Single substitutions in a nanobody against a MaoC-like protein

The target is a MaoC-like domain-containing protein from Ferrovibrio.

Target sequence: MLKLRDLTVGQSFERPGPELTQARFIAFGQLHGTDAPIHTDPDYAAKTPFGGTIAHGMMILAVFESWLCSLFGSTAWDRGGSFQSKLLNVVKAGEPTTYRIKVKTCATDTVTLALTLHSGDRLLAIGEARLRLDLETA

Starting nanobody, numbered sequentially rather than by an antibody scheme: EVQLVESGGGLVQAGGSLRLFCAASGFTVSDYMIAWLRQAPGKRREWVALITIDGDTNYADSVKDRFTISRDNAKNTVSLQMNSLKPEDTAIYFCARLKDFELDLWGQGTQVTVSS

Predicted structure:
């Protein structure tokens, strides 16, 4: 895990997104009750403006939160951190994705992170996380 | 009150044109992806066109090159320009909002009838 107090403005982190298989879309929809055919039926989705199935928005955005917890621990969230994001474009089945975090600001008690999701040069999502520094000197 | 209201439907001869409007109230239209869908008698609702938050446009193959979706942020509206209309374009047309890739708000619809 990384320490928030050791971050510097402009520092960045990157990870590949999960493999976006049709089986995952179906499983996610069954688990969450979000099984609309735009996510789960390739023949239906092929006839839409999307041209194929698209990921659930919740599935895509949850990767940011999971990754932030793995990098910085869950306690940063528990102390009043915040996360907000906006999906700018759809994410298609099979699309390779890259998640990015960049340090925007480092204040005395908070760090602000810019969040982005890409597929190649296409920007698919933007967001911001604010994480509170633990005031413990250890 | 969050709502979408469609207008501009009517009767038109084949080969003609219509422009549909979708007025949003209670939210800013450019903060969401907005779609046009349509439902013909006895058929399931089908997707027609989509405009994304960053302004990209996408179309079903059946309407590509004939229909144009656009957004007017000053008026808080989305429109659908429909050219070269065919009898098979006859349907109730709905605008809808997407939130996190789910349809979460619909208008009441506007009837488009294309006569031969």
């Amino acid at each position: 895990m990384l320490k928030l107090r050791d971050l510097t403005v402009g520092q960045s982190f990157e990870r590949p997104g999960p493999e976006l298989t049709q089986a995952r879309f179906i499983a996610f929809g069954q688990l969450h009750g979000t099984d609309a055919p735009i996510h789960t039926d390739p023949d239906y989705a092929a006839k839409t403006p999307f041209g194929g199935t698209i990921a659930h928005g919740m599935m895509i955005l949850a990767v940011f939160e999971s990754w932030l917890c793995s990098l910085f621990g869950s306690t940063a969230w528990d102390r009043g951190g915040s996360f907000q994001s906006k999906l700018l474009n759809v994410v298609k089945a099979g699309e390779p994705t890259t998640y990015r975090i960049k340090v925007k600001t480092c204040a005395t008690d908070t760090v602000t992170l810019a969040l982005t999701l890409h597929s190649g040069d296409r920007l698919l999502a933007i967001g911001e996380a604010r994480l509170r520094l633990d005031l413990e000197t250890a | 009150e969050v709502q979408l209201v469609e207008s501009g439907g009517g009767l038109v001869q084949a080969g003609g044109s219509l422009r549909l409007f979708c007025a949003a109230s209670g939210f800013t239209v450019s903060d969401y992806m907005i779609a046009w869908l349509r439902q013909a008698p006895g058929k399931r609702r089908e997707w027609v066109a989509l405009i994304t938050i960053d302004g990209d446009t996408n179309y079903a193959d059946s309407v590509k090159d004939r229909f144009t979706i656009s957004r007017d942020n000053a008026k808080n509206t989305v429109s659908l320009q429909m050219n070269s209309l065919k009898p098979e374009d006859t349907a109730i047309y709905f605008c809808a909002r997407l939130k996190d890739f789910e349809l979460d708000l619909w208008g009441q619809g506007t009837q488009v009838t294309v006569s031969s």

All structures and outcomes described here are computed predictions, and none has been measured in the laboratory.

The first step is L50E, in CDR2 of the binder, where Leu50 rests against the target's Phe50. This substitution greatly weakens predicted binding, and the starting design remains the reference, the best design so far on which each step is built. The variant has no reliable modelled pose, so its contacts are unknown. A carboxylate is probably costly to bury against an aromatic ring.

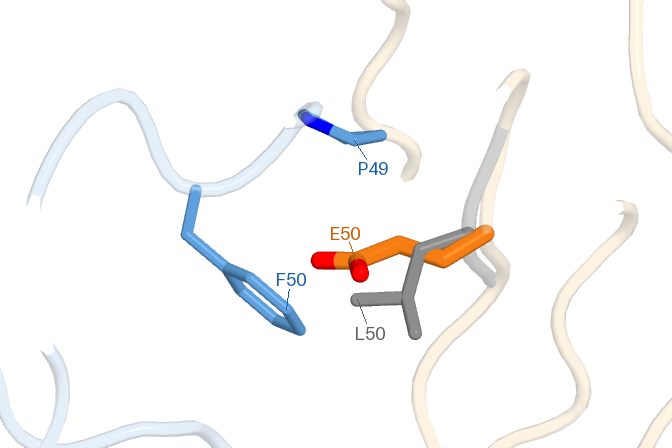
The L50E variant laid onto the earlier pose near Pro49 and Phe50, with the old side chain gray, the new one orange and target residues blue. Throughout, dashed lines are the polar contacts of just the one model drawn; the description keeps to bonds found in a majority of the models.

D100N alters CDR3, where Asp100 touches the target's Gly57 and Leu87 and shares a backbone hydrogen bond with Gly57. Once it is made, the binder is expected to grip the target about as tightly as the reference does, and the substitution is not kept. Asn100 makes the same contacts, which suggests that the backbone and the size of this residue matter more than its charge.

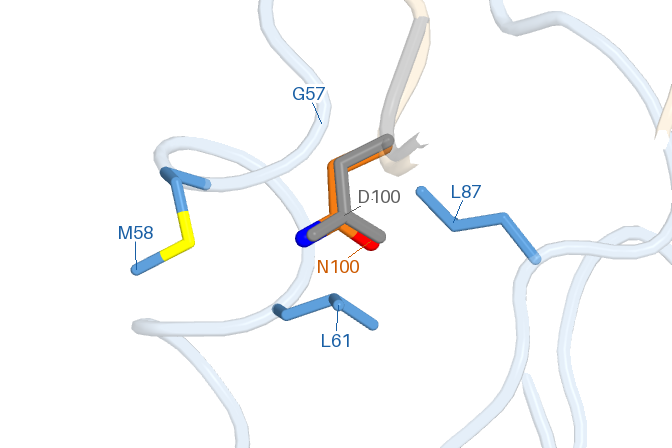
D100N with target residues Gly57, Met58, Leu61 and Leu87.

F101I replaces the neighbouring Phe101, whose contacts on the target are Ile54, Gly57, Leu87, Asn89, Val90 and Val91. Under this substitution the computed affinity moves upward, and the variant becomes the reference. Ile101 gives up Asn89 and Val91, keeps the others and reaches the target's His39. Elsewhere, binder Asp54 gains packing against target Asn89, while binder Ile53 and Glu102 lose theirs against Lys86 and His39, respectively. A smaller, branched side chain may fit this site more comfortably than the ring.

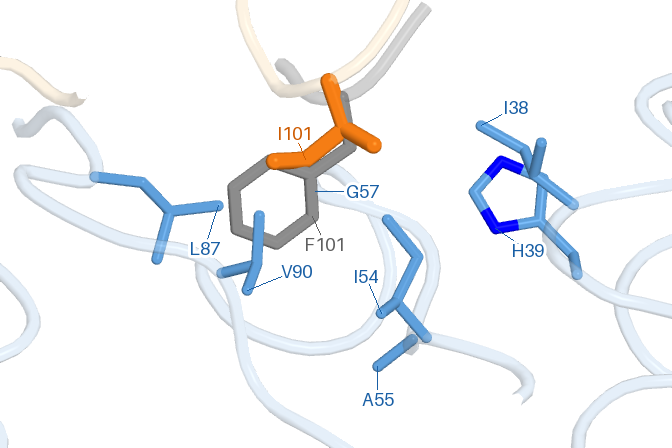
F101I among target residues including His39, Ile54, Gly57, Leu87 and Val90.

In CDR1, M33K changes a methionine that lies across the target's Leu87, Leu88 and Asn89. The binder bearing it is predicted to engage the target far less tightly than the reference does, so Met33 stays. The variant cannot be placed on the target with confidence. Lysine is long and flexible like methionine, but its charged tip is presumably ill suited to this largely nonpolar patch.

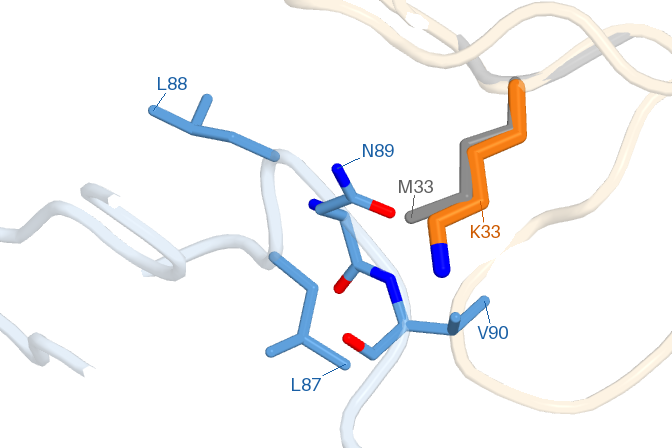
The M33K variant laid onto the earlier pose, beside target residues Leu87 to Val90.

The next step, I53N, concerns a CDR2 isoleucine that packs against the target's Leu88 and forms a backbone hydrogen bond with it. The substitution sharply weakens modelled binding and is discarded. Asn53 still touches Leu88 but lacks the hydrogen bond, and binder Asp54 no longer packs against Leu88 or Asn89. The hydrophobic side chain seems to hold this part of the loop in position for its neighbour as well.

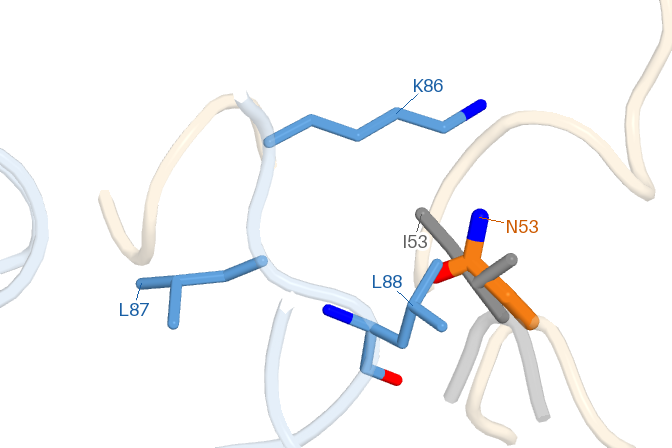
I53N with target residues Lys86, Leu87 and Leu88.

Y59V shortens a CDR2 residue that only grazes the target's Thr48 and Pro49. With it, the binder is predicted to grip more tightly than the reference does, and Y59V is carried forward alongside F101I. Val59 has just as little contact, but two framework residues beside it now engage: Ala60 packs against target Thr48, and Asp61 forms a backbone hydrogen bond with target Lys47. The benefit therefore appears indirect, with valine perhaps letting the adjoining backbone settle closer to the target loop.

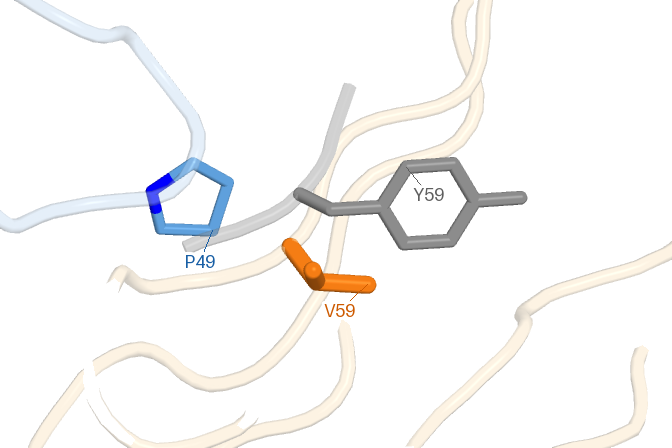
Y59V beside the target's Pro49.

V59L then lengthens that valine, which brushes the target's Thr48 and Pro49, by one carbon. The predicted affinity moves downward, and Val59 is retained. Leu59 skims only Pro49, and the binder loses the Ala60 and Asp61 contacts it had just acquired, although its Asp100 gains a backbone hydrogen bond with target Gly57. This supports the view that position 59 acts through its neighbours.

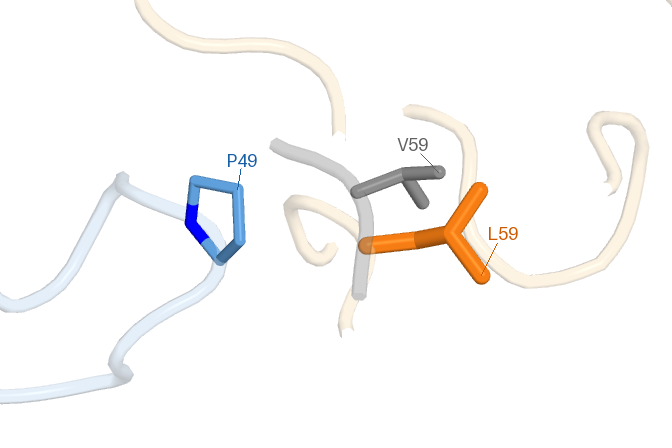
V59L beside the target's Pro49.

D56L replaces a CDR2 aspartate that hydrogen-bonds to the target's Asn89 and forms a salt bridge with its Arg122. The resulting binder is modelled as engaging less tightly than the reference, and it is set aside. Leu56 makes only glancing contact with Asn89, and binder Asp54 loses its packing on the same residue. The likely cause is that a hydrocarbon side chain can replace neither polar interaction.

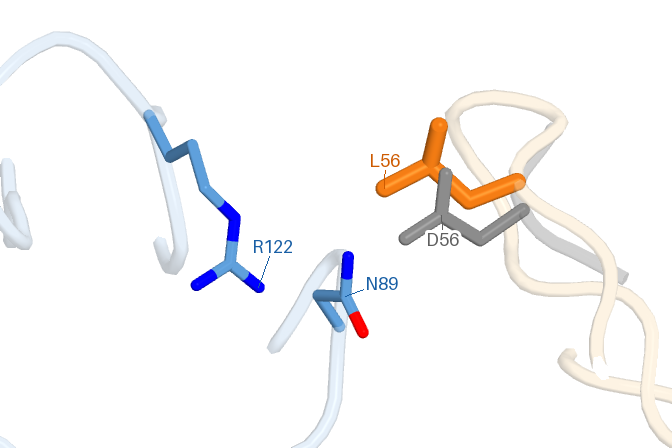
D56L with target residues Asn89 and Arg122.

M33N returns to the methionine covering the target's Leu87, Leu88 and Asn89, this time with a short, neutral amide. It greatly weakens predicted binding, leaving the reference unchanged. As with lysine, no dependable pose emerges. Since both a charged and an uncharged polar residue fare badly, the loss of methionine's nonpolar packing is a better explanation than charge alone.

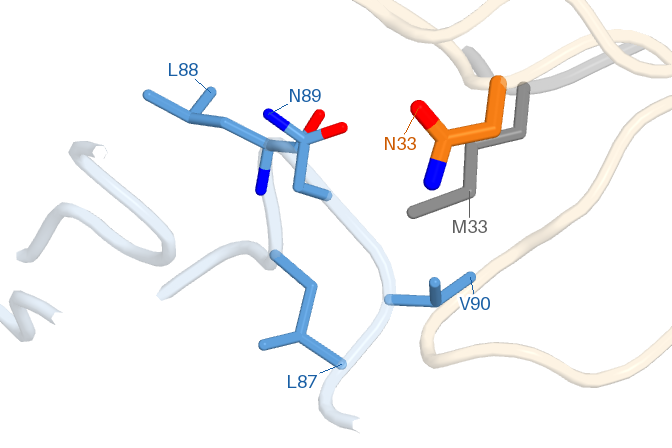
M33N with target residues Leu87, Leu88, Asn89 and Val90.

D54S trims a CDR2 aspartate that packs against the target's Leu88 and Asn89, bonds backbone to backbone with Leu88, hydrogen-bonds to Asn89 and pairs with Arg122. Once it is made, the binder is expected to grip far more loosely than the reference does, and Asp54 stays. Ser54 preserves both hydrogen bonds but loses the packing and the salt bridge. Binder Thr52 gains a hydrogen bond to Asn89, while binder Asp61 loses its bond to Lys47. Hydrogen bonding alone seems insufficient here, though this step cannot separate the aspartate's charge from its size.

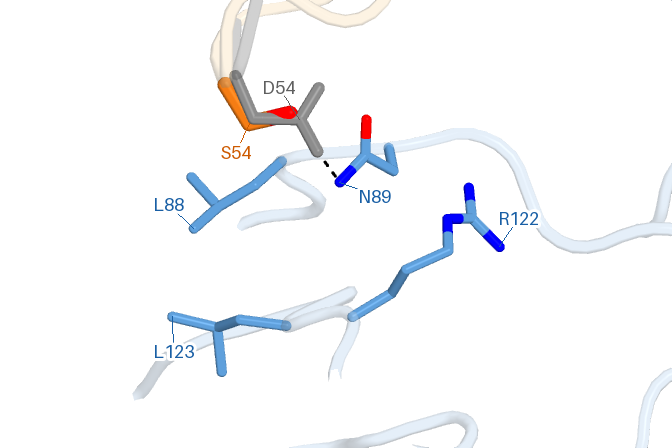
D54S with target residues Leu88, Asn89, Arg122 and Leu123.

E102R reverses the charge of a CDR3 glutamate that lightly touches the target's His39. Under it the computed affinity falls, and the substitution is dropped. Arg102 finds no lasting partner on the target. Three more distant contacts also disappear, those of binder Trp47, Asp54 and Asp61 with target Ile38, Leu88 (its packing) and Lys47, respectively. The long, positive side chain may disturb the seating of the whole binder, since the lost local contact explains little.

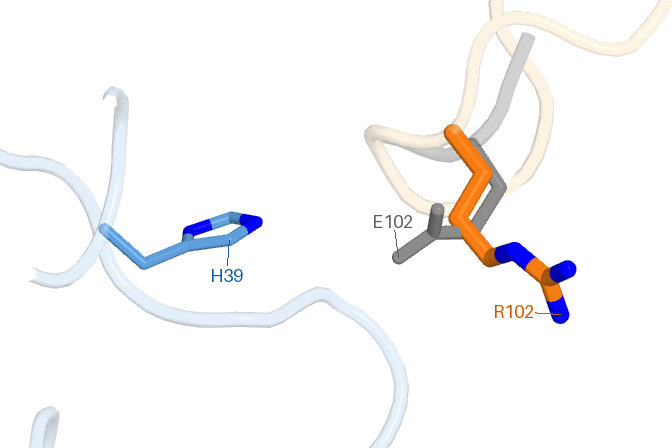
E102R near the target's His39.

N58V changes a CDR2 asparagine that sits against the target's Pro49. The binder bearing it is predicted to engage less tightly than the reference does, so Asn58 is kept. Val58 still meets Pro49, but binder Asp54 loses its backbone bond with target Leu88 and both its hydrogen bond and packing with Asn89. In the framework, Arg44 gains contact with target Pro37 and Tyr44, and Arg45 bonds through its backbone to Tyr44. The pattern suggests that the binder tilts toward its framework at the expense of more valuable CDR2 contacts.

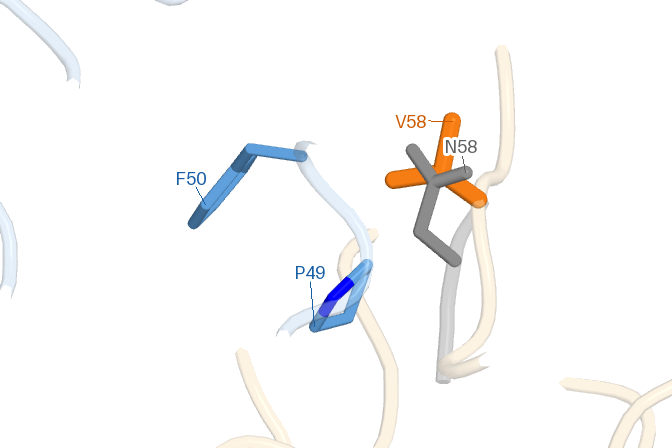
N58V with target residues Pro49 and Phe50.

E102D shortens the glutamate at the edge of the target's His39 while preserving its charge. This leaves predicted binding essentially as it is, and the reference keeps Glu102. Asp102 has no persistent target contact, while binder Asp100 gains a hydrogen bond to the backbone of target Leu87. Direct contact from position 102 thus seems dispensable, and the penalty for arginine more likely arose from its charge or bulk.

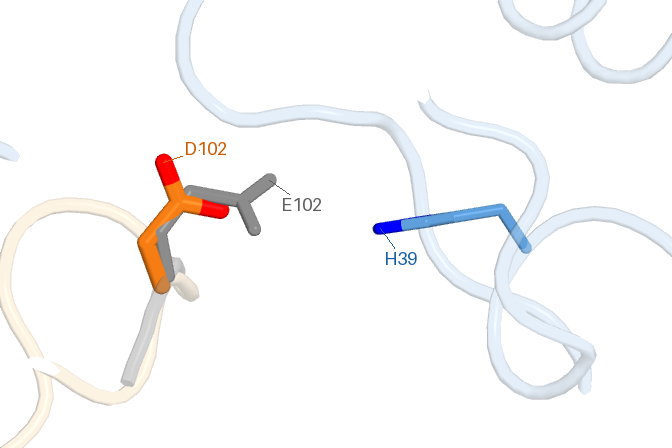
E102D near the target's His39.

L50H puts histidine in place of the leucine that leans on the target's Phe50. The binder is then expected to hold the target far more loosely than the reference does, and the substitution is rejected. No trustworthy pose is obtained. Although histidine can stack with aromatic rings, it is polar and shaped differently from leucine, and together with L50E the result points to a need for nonpolar packing here.

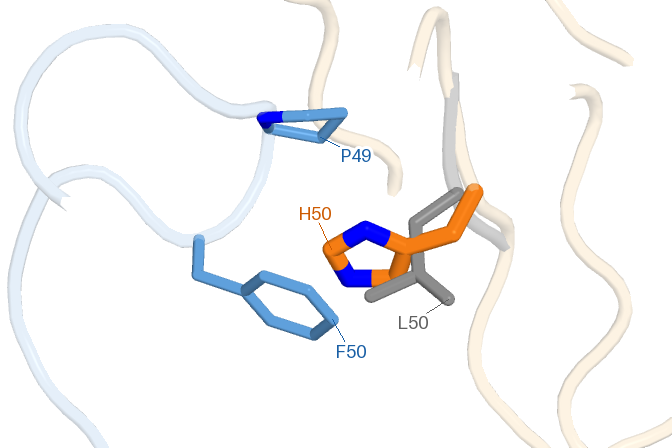
The L50H variant laid onto the earlier pose, near target residues Pro49 and Phe50.

I101T revisits CDR3, where Ile101 now packs against the target's Ile54, Leu87 and Val90. The modelled affinity moves upward, and this variant becomes the reference. Thr101 keeps the packing on Ile54 alone and adds a hydrogen bond to the backbone of target Gly57, while binder Met33 picks up the contact with Val90. Threonine is branched like isoleucine, and its hydroxyl probably satisfies a backbone group that neither earlier side chain could bond with.

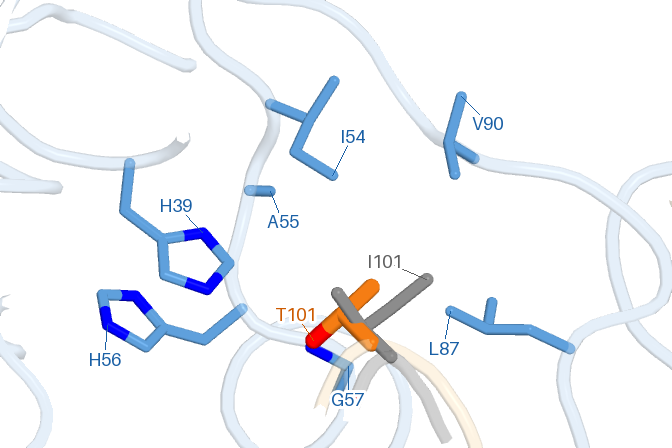
I101T among target residues including His39, Ile54, Gly57, Leu87 and Val90.

V59F restores an aromatic ring where valine makes only faint contact with the target's Thr48 and Pro49. The binder bearing it is predicted to engage about as tightly as the reference does, and Val59 remains. Phe59 touches the same residues just as faintly, with no changes elsewhere. Size alone therefore cannot explain why valine outperformed tyrosine and leucine. Those comparisons were made in earlier designs, and the contacts offer no simple rule for this position.

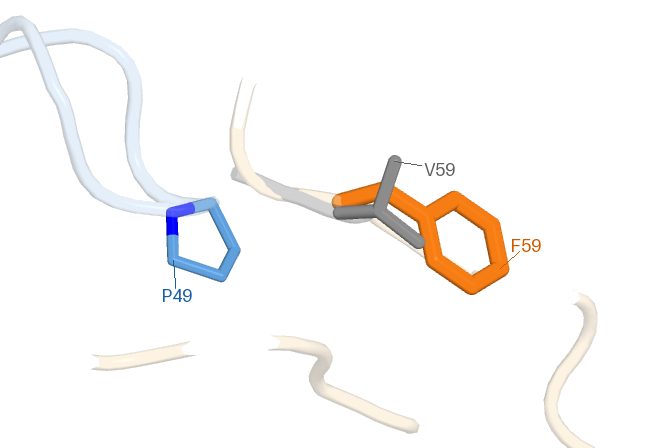
V59F beside the target's Pro49.

D31Q neutralises a CDR1 aspartate that forms a salt bridge with the target's Lys86. It leaves computed binding about where it was and is not adopted. Gln31 is linked to Lys86 by a backbone hydrogen bond instead. Either this compensates, or the salt bridge contributes little, as is common for charge pairs exposed to water.

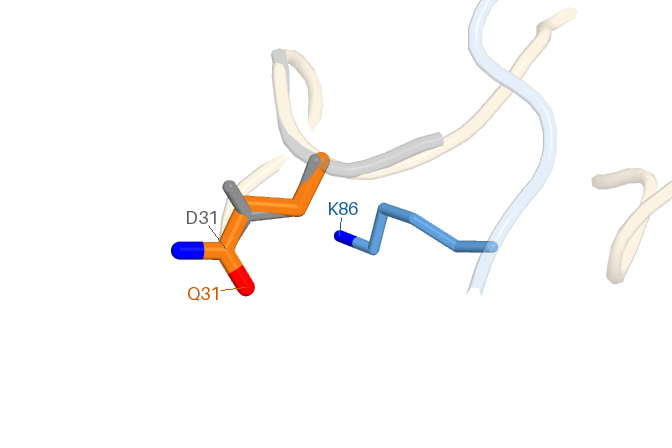
D31Q with the target's Lys86.

The best design overall carries Y59V and F101T, the latter reached by way of isoleucine. It is predicted to bind far better than the starting nanobody, and its interface is modelled with confidence.

Final sequence: EVQLVESGGGLVQAGGSLRLFCAASGFTVSDYMIAWLRQAPGKRREWVALITIDGDTNVADSVKDRFTISRDNAKNTVSLQMNSLKPEDTAIYFCARLKDTELDLWGQGTQVTVSS

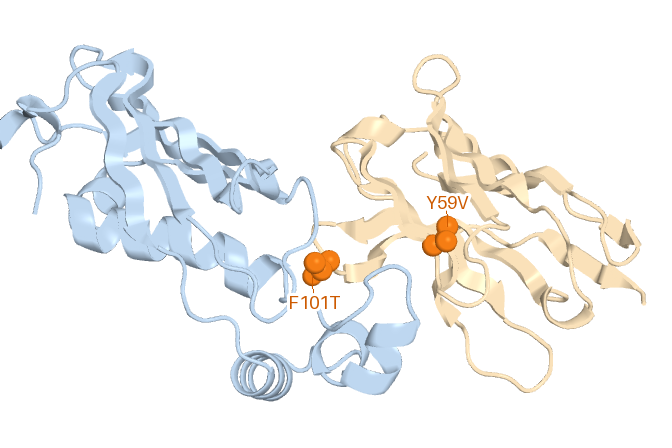
The final complex, with the target pale blue, the binder pale orange and the substituted Val59 and Thr101 side chains as orange spheres.

The predictions favor a binder that covers two parts of this target, the stretch from Leu87 to Val90 and the region around Pro49 and Phe50. The first calls for nonpolar side chains at binder positions 33 and 53, supported by aspartates at 54 and 56 that hydrogen-bond to target Asn89. The second is met by the binder's nonpolar Leu50 and its Asn58, together with framework Trp47, which was never varied. At position 101, a small branched residue able to bond with the target backbone at Gly57 is preferred over larger hydrophobic ones. Position 59 appears to need a residue that lets binder Ala60 and Asp61 reach the target, with valine and phenylalanine serving about equally.

The largest predicted losses come from polar or charged residues at binder positions 33, 50 and 53 and from serine at 54. Leucine at 56 or 59, valine at 58 and arginine at 102 are also best avoided, whereas conservative polar substitutions at 31, 100 and 102 are expected to make little difference.